# Fitting a nanobody to RecQ-mediated genome instability protein 1

On this protein from Symbiodiniaceae, helices and strands form a patch of leucine, valine and alanine bordered by charged and polar side chains. Our 112-residue nanobody covers that surface, largely with its second binding loop, CDR2.

Target sequence: MSASDAAARLVAVAGSLRLRPAWLDQQRDQIGSNLSVEQAADRLLQRLAVADLRDACDGSLPPHLDRLHDIRVEGQHLLQMLQKVDIANPSAPDDSVEGDFQDGLSEEVSRRQGGRQRPALLKVLLTDGIQAVCGIERRPIAALRQAIPGSKLVLGNRPLLRRGLLLLEPTNVEVA

Starting nanobody: EVQLVESGGGLVQAGGSLRLSCVASGITIKGNIMAWYRQPPGNERDWVATIWIALTFYADSVKGRFTVSRDNAKNTLYLQMNSLEPEDTATYYCWDQTNKIWGQGTLVTVSS

Co-folded model of the target and the binder:
């Protein structure tokens, strides 16, 4: 009975996360035949936790998110952070890319930046292994402050997507 | 010192419910791959459920009846067990896959 339970764990993880068959084959080869099926099942999720999802996953997000507007993203999705940018506090004052400079109001923001740092406002680039989607905090999300490129996270609780951008609330994101 | 301590086990009638807790100390379980295993009397330890971040996975024998969850503020892993059957009788163990740490176990007995 124990061998079939370990095999069931492998199937549950691989199927629900849409793992790529080629990546699964690679993990089996690297784990080798020396481990029991139970030990192999335990190792698979741990290997996924440190893997590049672009190698490991066939993606779970609706296709072509960049073309969608004013929808809620259903379900739970394992994602990987590719980039994180603080758009409230640009890295340099003479940088032509500032958070609000697109609206022609950058002069007021630049003057206020001179003496103090504003609370961070994060823009993130996330992938499900197949496509990338940009997200912006609607409210501060403490978990995103501590995340780095490569971090795994789960998107859930029906985040709003507008103009191809996820508008993120604290309840939408759990970071590993 | 790092510990996982399970509680909530006991005797319950078939069809009943129990909630197991696993309190971690000396480590933070947030973000860790955490699991429940069970060892029926005279048998090997079997996988029950795994949680990683908000993702949950279940053995077919418990799917729909058991729910694994985590309270990061209390550093506690839970297993809600509903519609219990005598075949669920086992010692239940908490497992931190990330740190490779077992709890001491808590006995669940389901009587008919």
């Amino acid at each position: 009975m124990s061998a079939s339970d370990a095999a069931a764990r492998l199937v549950a993880v691989a199927g629900s996360l849409r793992l790529r068959p080629a990546w699964l084959d690679q993990q089996r080869d690297q784990i080798g035949s020396n481990l029991s099926v139970e030990q192999a099942a335990d190792r698979l999720l741990q290997r996924l936790a440190v893997a590049d999802l672009r190698d490991a996953c066939d993606g779970s997000l609706p296709p072509h998110l960049d073309r969608l507007h004013d929808i809620r993203v259903e379900g739970q999705h394992l994602l990987q952070m590719l980039q994180k940018v603080d758009i409230a506090n640009p890295s340099a004052p003479d940088d032509s890319v500032e958070g609000d400079f697109q609206d022609g109001l950058s002069e007021e923001v630049s003057r206020r930046q001179g003496g103090r740092q504003r609370p961070a406002l994060l823009k993130v680039l996330l992938t499900d292994g197949i496509q990338a989607v940009c997200g912006i905090e609607r409210r501060p999300i403490a978990a995103l402050r501590q995340a780095i490129p490569g971090s795994k996270l789960v998107l859930g609780n029906r985040p709003l997507l507008r103009r191809g951008l996820l508008l993120l609330e604290p309840t939408n994101v759990e970071v590993a | 010192e790092v510990q996982l301590v399970e509680s909530g086990g006991g005797l319950v009638q078939a069809g009943g419910s129990l909630r197991l807790s696993c309190v971690a100390s000396g480590i933070t379980i947030k973000g860790n791959i955490m699991a429940w295993y069970r060892q029926p009397p005279g048998n090997e330890r079997d996988w029950v459920a795994t949680i990683w971040i908000a993702l949950t996975f279940y053995a077919d024998s418990v799917k729909g009846r058991f729910t694994v969850s985590r309270d990061n503020a209390k550093n506690t892993l839970y297993l809600q067990m509903n519609s219990l059957e005598p075949e669920d009788t086992a010692t239940y163990y908490c497992w931190d896959q990330t740190n490779k740490i077992w709890g001491q176990g808590t006995l669940v007995t389901v009587s008919s």

Numbering is sequential along each chain and follows no antibody scheme. All structures and outcomes here are computed, and none is measured. Each step edits the working design, meaning the best nanobody so far, and the edits are kept only if they outrank it.

## 1. What do K30R and G31A do in CDR1?

Result: A large predicted loss. The binder's Lys30 and Gly31 only graze target Val175 and Ala176, yet the variant has no reliable pose. Such faint contacts do not explain it.

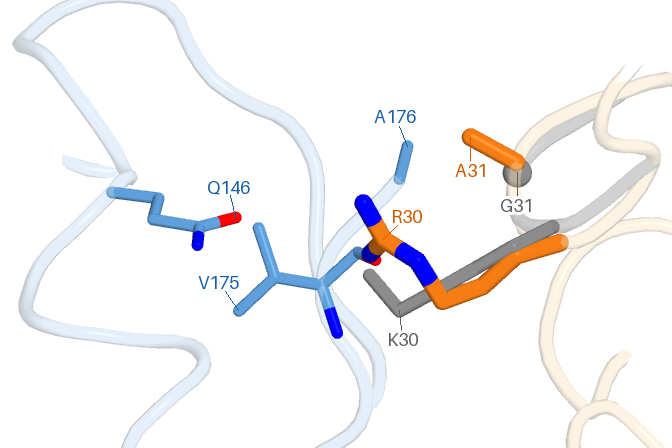
K30R and G31A on the earlier pose, with old side chains gray, new ones orange, and target Gln146, Val175 and Ala176 blue. The close-ups each come from a single predicted structure, whose polar contacts are dashed; the text counts only contacts that most of the models share.

## 2. How does K30V fare?

Result: It ranks far worse. Lysine brushes target Val175, while valine leaves the binder without a dependable placement. This position may prefer a long side chain.

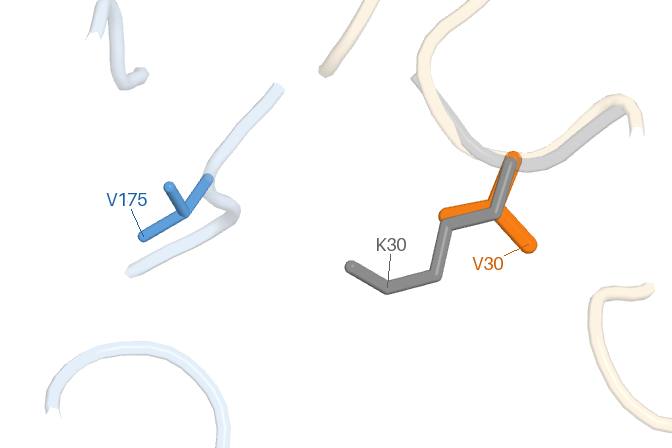
K30V on the earlier pose, beside target Val175.

## 3. What about A54N and F57D in CDR2?

Result: The pair badly underperforms in silico. Binder Ala54 rests on target Val154 and hydrogen-bonds through its backbone to Gln76, while binder Phe57 covers target Val13 and Leu17. No convincing pose remains, perhaps because polar groups are costly to bury there.

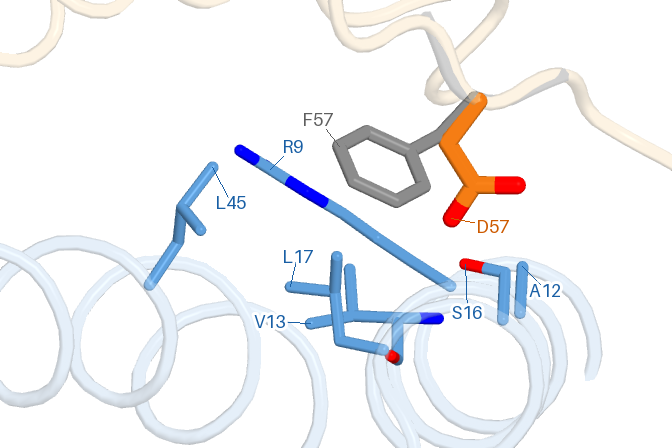
F57D on the earlier pose, near target Val13, Leu17 and Leu45.

## 4. Does Y58F matter in CDR2?

Result: It is inferior by the score. Neither ring holds steady contact with the target, and binder Ile53 and Phe57 even gain packing on target Val175 and Ala14. The contacts leave this loss unexplained.

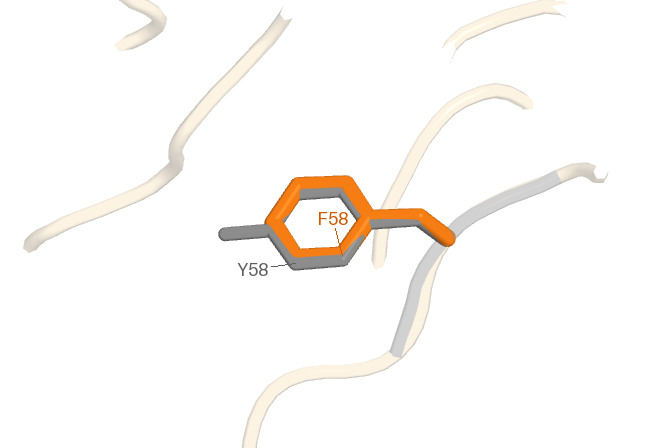
Y58F, with the old binder laid onto the new pose.

## 5. How does CDR2 take T50I with F57L?

Result: The variant is predicted to bind far worse. Binder Thr50 skims target Arg9 and Leu45, and the Phe57 ring lies against target Val13 and Leu17. Both replacements are hydrophobic, yet the pose becomes uncertain, and neither can be singled out.

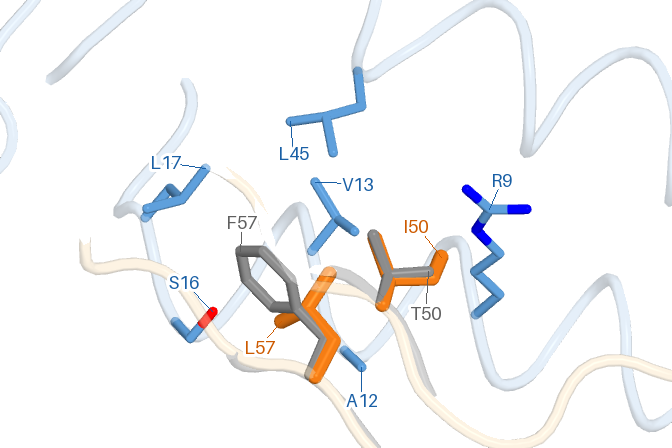
F57L and T50I on the earlier pose, near target Arg9, Val13, Leu17 and Leu45.

## 6. What does T98F do in CDR3?

Result: It ranks much worse. Threonine just reaches target Gln46, and phenylalanine yields no trustworthy pose. A bulky ring may fit poorly at this polar edge.

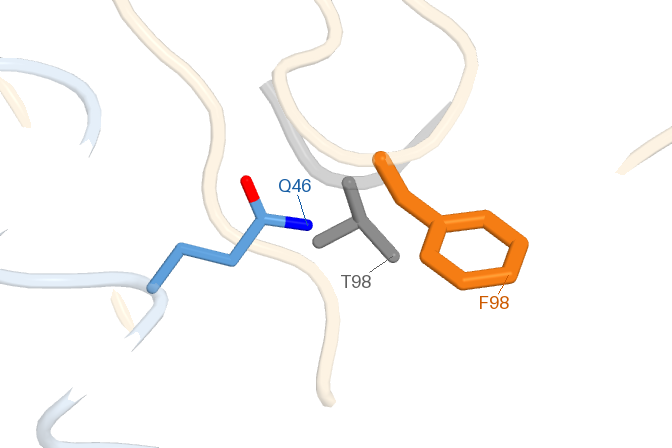
T98F on the earlier pose, beside target Gln46.

## 7. What follows from G31F and L55Y?

Result: A steep predicted loss. Binder Gly31 sits lightly by target Ala176, while binder Leu55 nestles among target Leu17, Leu78 and Val154. The variant finds no clear placement, and either new ring might crowd the interface.

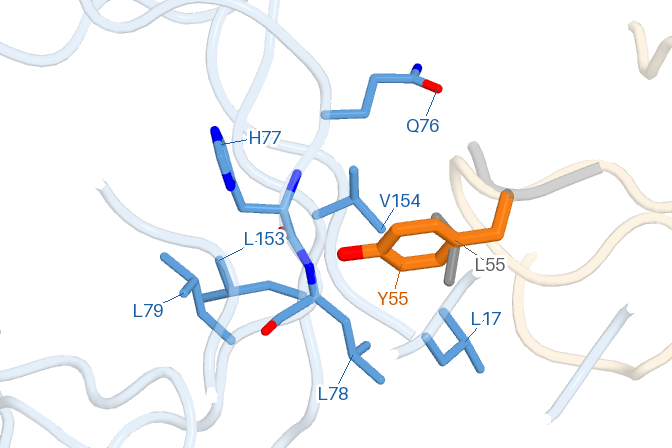
L55Y on the earlier pose, among target Leu17, Leu78 and Val154.

## 8. How does I53L compare in CDR2?

Result: It is far inferior by the score. Isoleucine fits against target Lys152, Val154, Glu174 and Ala176, whereas leucine gives no reliable pose. The two are isomers, so branching probably matters.

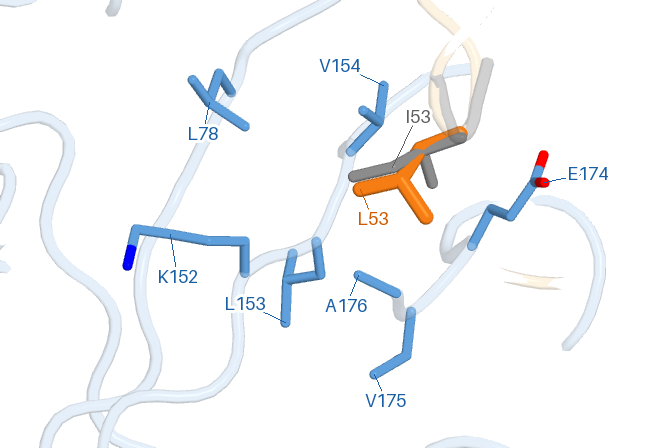
I53L on the earlier pose, by target Lys152, Val154, Glu174 and Ala176.

## 9. What happens with A54L?

Result: It underperforms heavily in silico. Alanine lies close to target Val154 and Gln76, and leucine cannot be placed with confidence. Space here is probably tight.

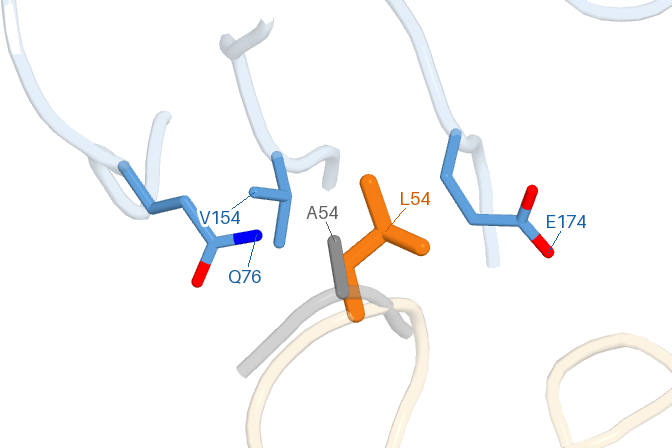
A54L beside target Gln76, Val154 and Glu174.

## 10. And L55T?

Result: This design is predicted to bind much worse. Leucine's packing on target Leu17, Leu78 and Val154 gives way to an uncertain pose. Threonine is likely too short and polar for that patch.

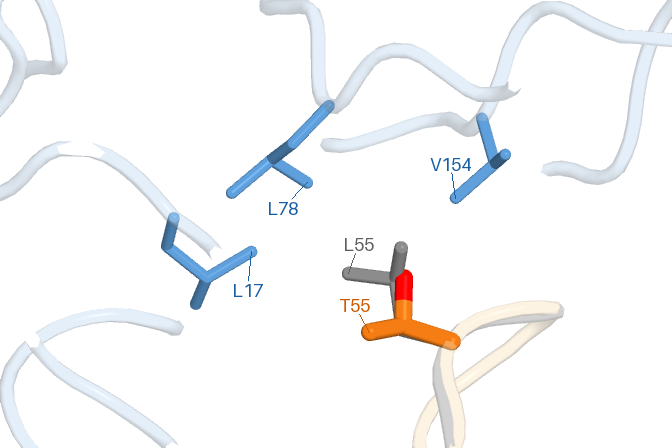
L55T on the earlier pose, near target Leu17, Leu78 and Val154.

## 11. How do A54V and Y58F combine?

Result: Together they rank far worse. Y58F alone keeps a pose and costs less, but this pair has no dependable one. That suggests valine fits badly where alanine meets target Val154.

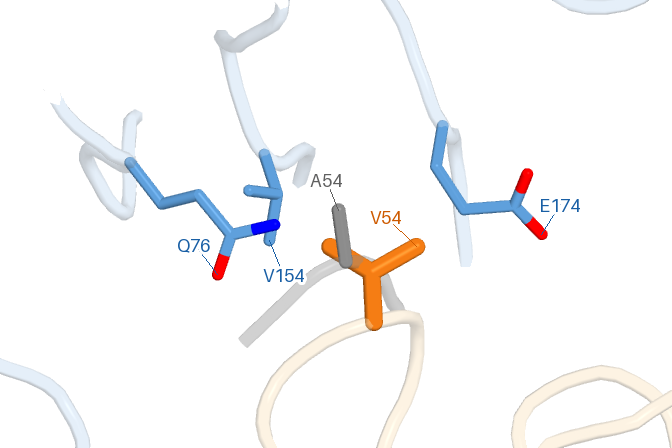
A54V beside target Gln76, Val154 and Glu174.

## 12. What does Q97S do in CDR3?

Result: A large predicted gain, and Q97S enters the working design. Glutamine hydrogen-bonds to target Gln46 and the Asp42 backbone. Serine bonds to both residues and adds a bond from its own backbone to Gln46, possibly because its shortness lets the loop approach.

The pose shifts too. Binder Phe57 trades target Leu17 for Val11 and Ala14, and binder Tyr37 loses its bond to target Asp42.

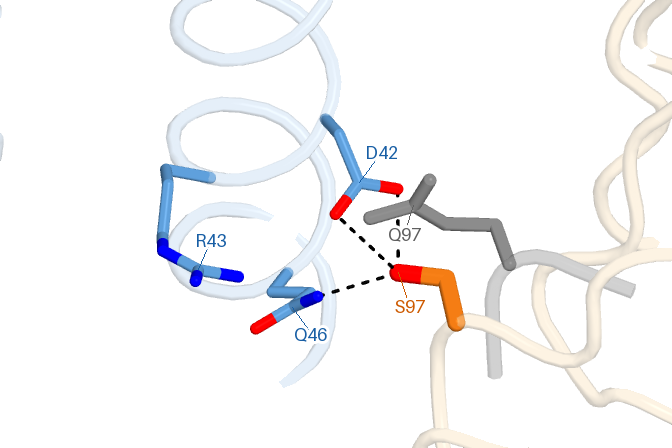
Q97S with target Asp42, Arg43 and Gln46.

## 13. What about W52Y in CDR2 with K100R in CDR3?

Result: The pair is far inferior by the score. Tryptophan spans target Leu45, Leu48, Ala49, Leu78 and Lys152, but tyrosine keeps only Leu45 and Ala49. Arginine retains lysine's bond to target Gln46 while bringing positive charge near target Arg43. Lost packing, repulsion or both could be responsible.

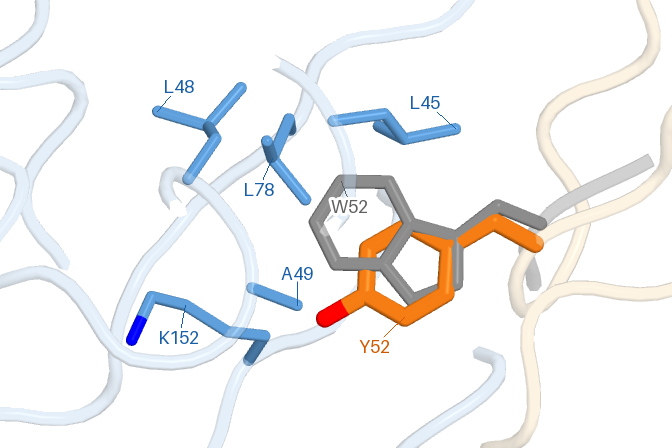
W52Y among target Leu45, Leu48, Ala49, Leu78 and Lys152.

## 14. How do W52M and L55A fare?

Result: They underperform severely in silico. The binder gives up tryptophan's broad ring and leucine's hold on target Leu78 and Val154, and no credible pose emerges. Too little hydrophobic bulk is a plausible cause.

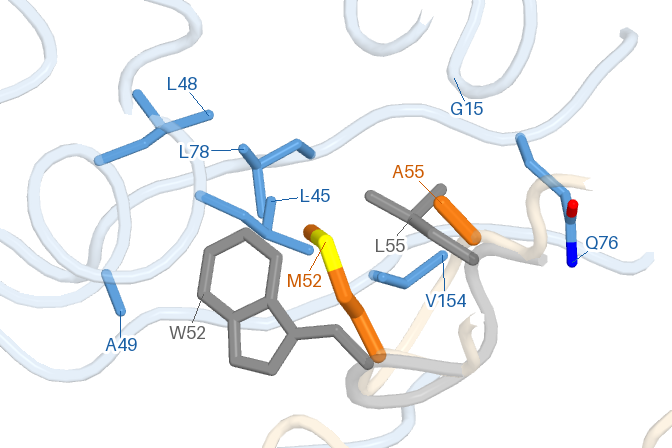
W52M and L55A on the earlier pose, near target Leu45, Leu78 and Val154.

## 15. What comes of K30R with F57I?

Result: The variant ranks better, and both edits join the working design. Lysine, by now bonded to the backbone of target Val175, becomes an arginine that hydrogen-bonds to target Gln146 and leans on Ala176. Binder position 57 moves from target Val11, Ala14 and Leu45 to Leu10.

Framework Tyr37 and Asn72 gain bonds to target Glu38 and Glu174, while binder Ser97 loses its backbone bond. Neither edit can take sole credit.

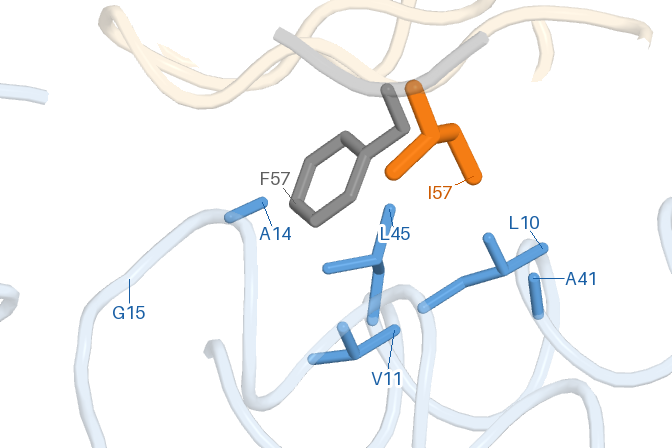
F57I among target Leu10, Val11, Ala14 and Leu45.

## 16. How does R30N compare?

Result: A large predicted loss. Asparagine merely brushes target Val175, giving up Gln146 and Ala176, and binder Leu55 slips off target Gly15 and Leu78. As with valine, reach may be lacking.

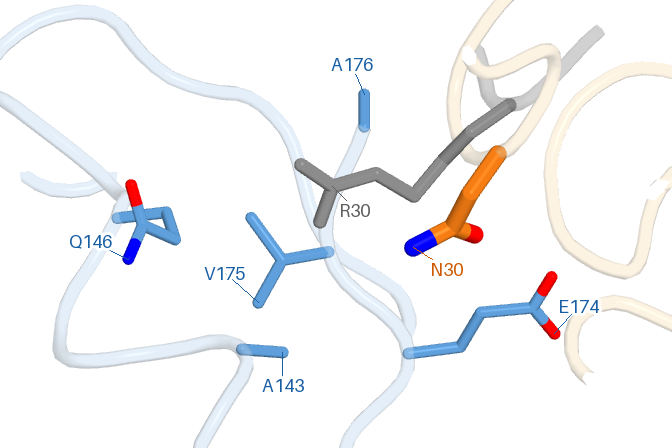
R30N near target Gln146, Val175 and Ala176.

## 17. What do T50N and S97H do together?

Result: They rank far worse. Where threonine grazes target Leu45, asparagine bonds to target Asp42. Histidine also bonds to Asp42 but replaces serine's Gln46 bond with packing. Binder Tyr37 releases target Glu38, and binder Leu55 leaves target Gly15 and Leu78, losses that may outweigh the new contacts.

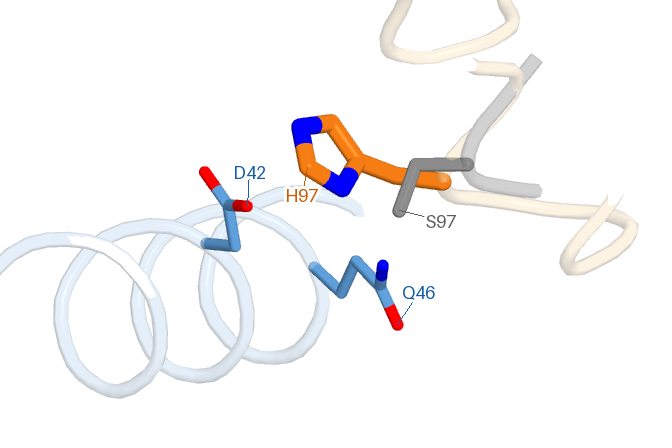
S97H with target Asp42 and Gln46.

## 18. What about I53L with S97N?

Result: The variant is predicted to bind worse. Leucine keeps isoleucine's partners and adds target Leu153, but asparagine loses serine's bonds to target Asp42 and Gln46. Binder Leu55 also leaves target Leu78. Given step 8, either edit could contribute.

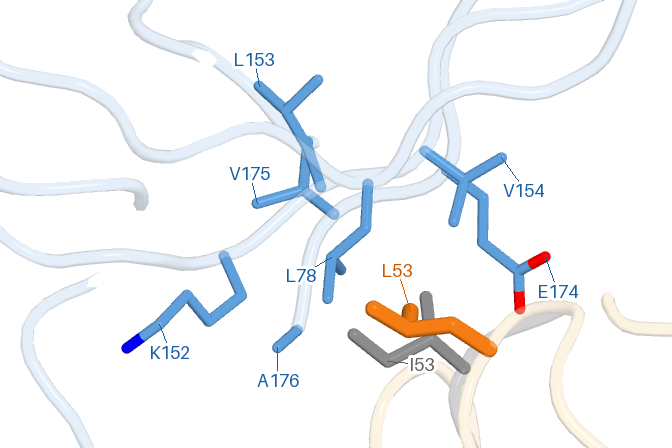
I53L by target Lys152, Leu153, Val154, Glu174 and Ala176.

## What this target wants

The best design carries K30R, F57I and Q97S. It ranks far better than the start, and its interface is predicted with confidence.

Final sequence: EVQLVESGGGLVQAGGSLRLSCVASGITIRGNIMAWYRQPPGNERDWVATIWIALTIYADSVKGRFTVSRDNAKNTLYLQMNSLEPEDTATYYCWDSTNKIWGQGTLVTVSS

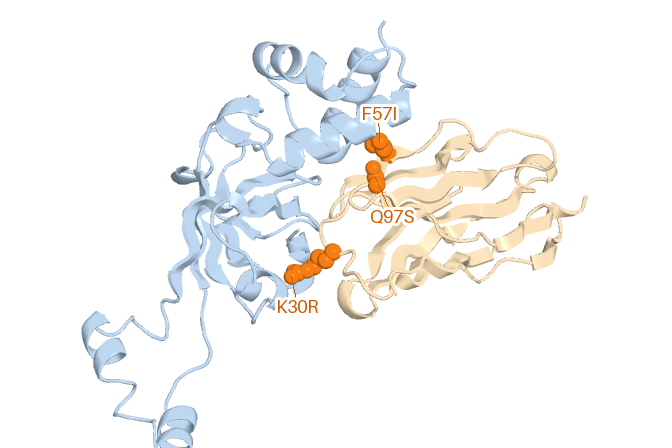
The final complex, with the target pale blue, the binder pale orange and side chains that differ from the start as orange spheres.

The predictions favor a closely fitted hydrophobic CDR2. Broad Trp52 bridges the target's helix at Leu45 and its strands at Leu78 and Lys152. Beta-branched Ile53 and small Ala54 sit against target Val154, while Leu55 reaches target Ala14, Gly15, Leu78 and Val154. The binder's Ile57 extends this cover to target Leu10.

Around that core, they favor hydrogen bonds from side chains of suitable length: short Ser97 for target Asp42 and Gln46, and long Arg30 for target Gln146. Framework Tyr37 and Asn72 engage the target's acidic Glu38 and Glu174.

They argue against enlarging binder position 54, shortening 30 or 55, changing the branching at 53, removing the hydroxyl at 58 and placing phenylalanine at 98. Paired edits also caution, less directly, against shrinking Trp52 or bringing positive charge near target Arg43. Added contacts alone do not ensure a predicted gain, especially when existing packing and hydrogen bonds give way.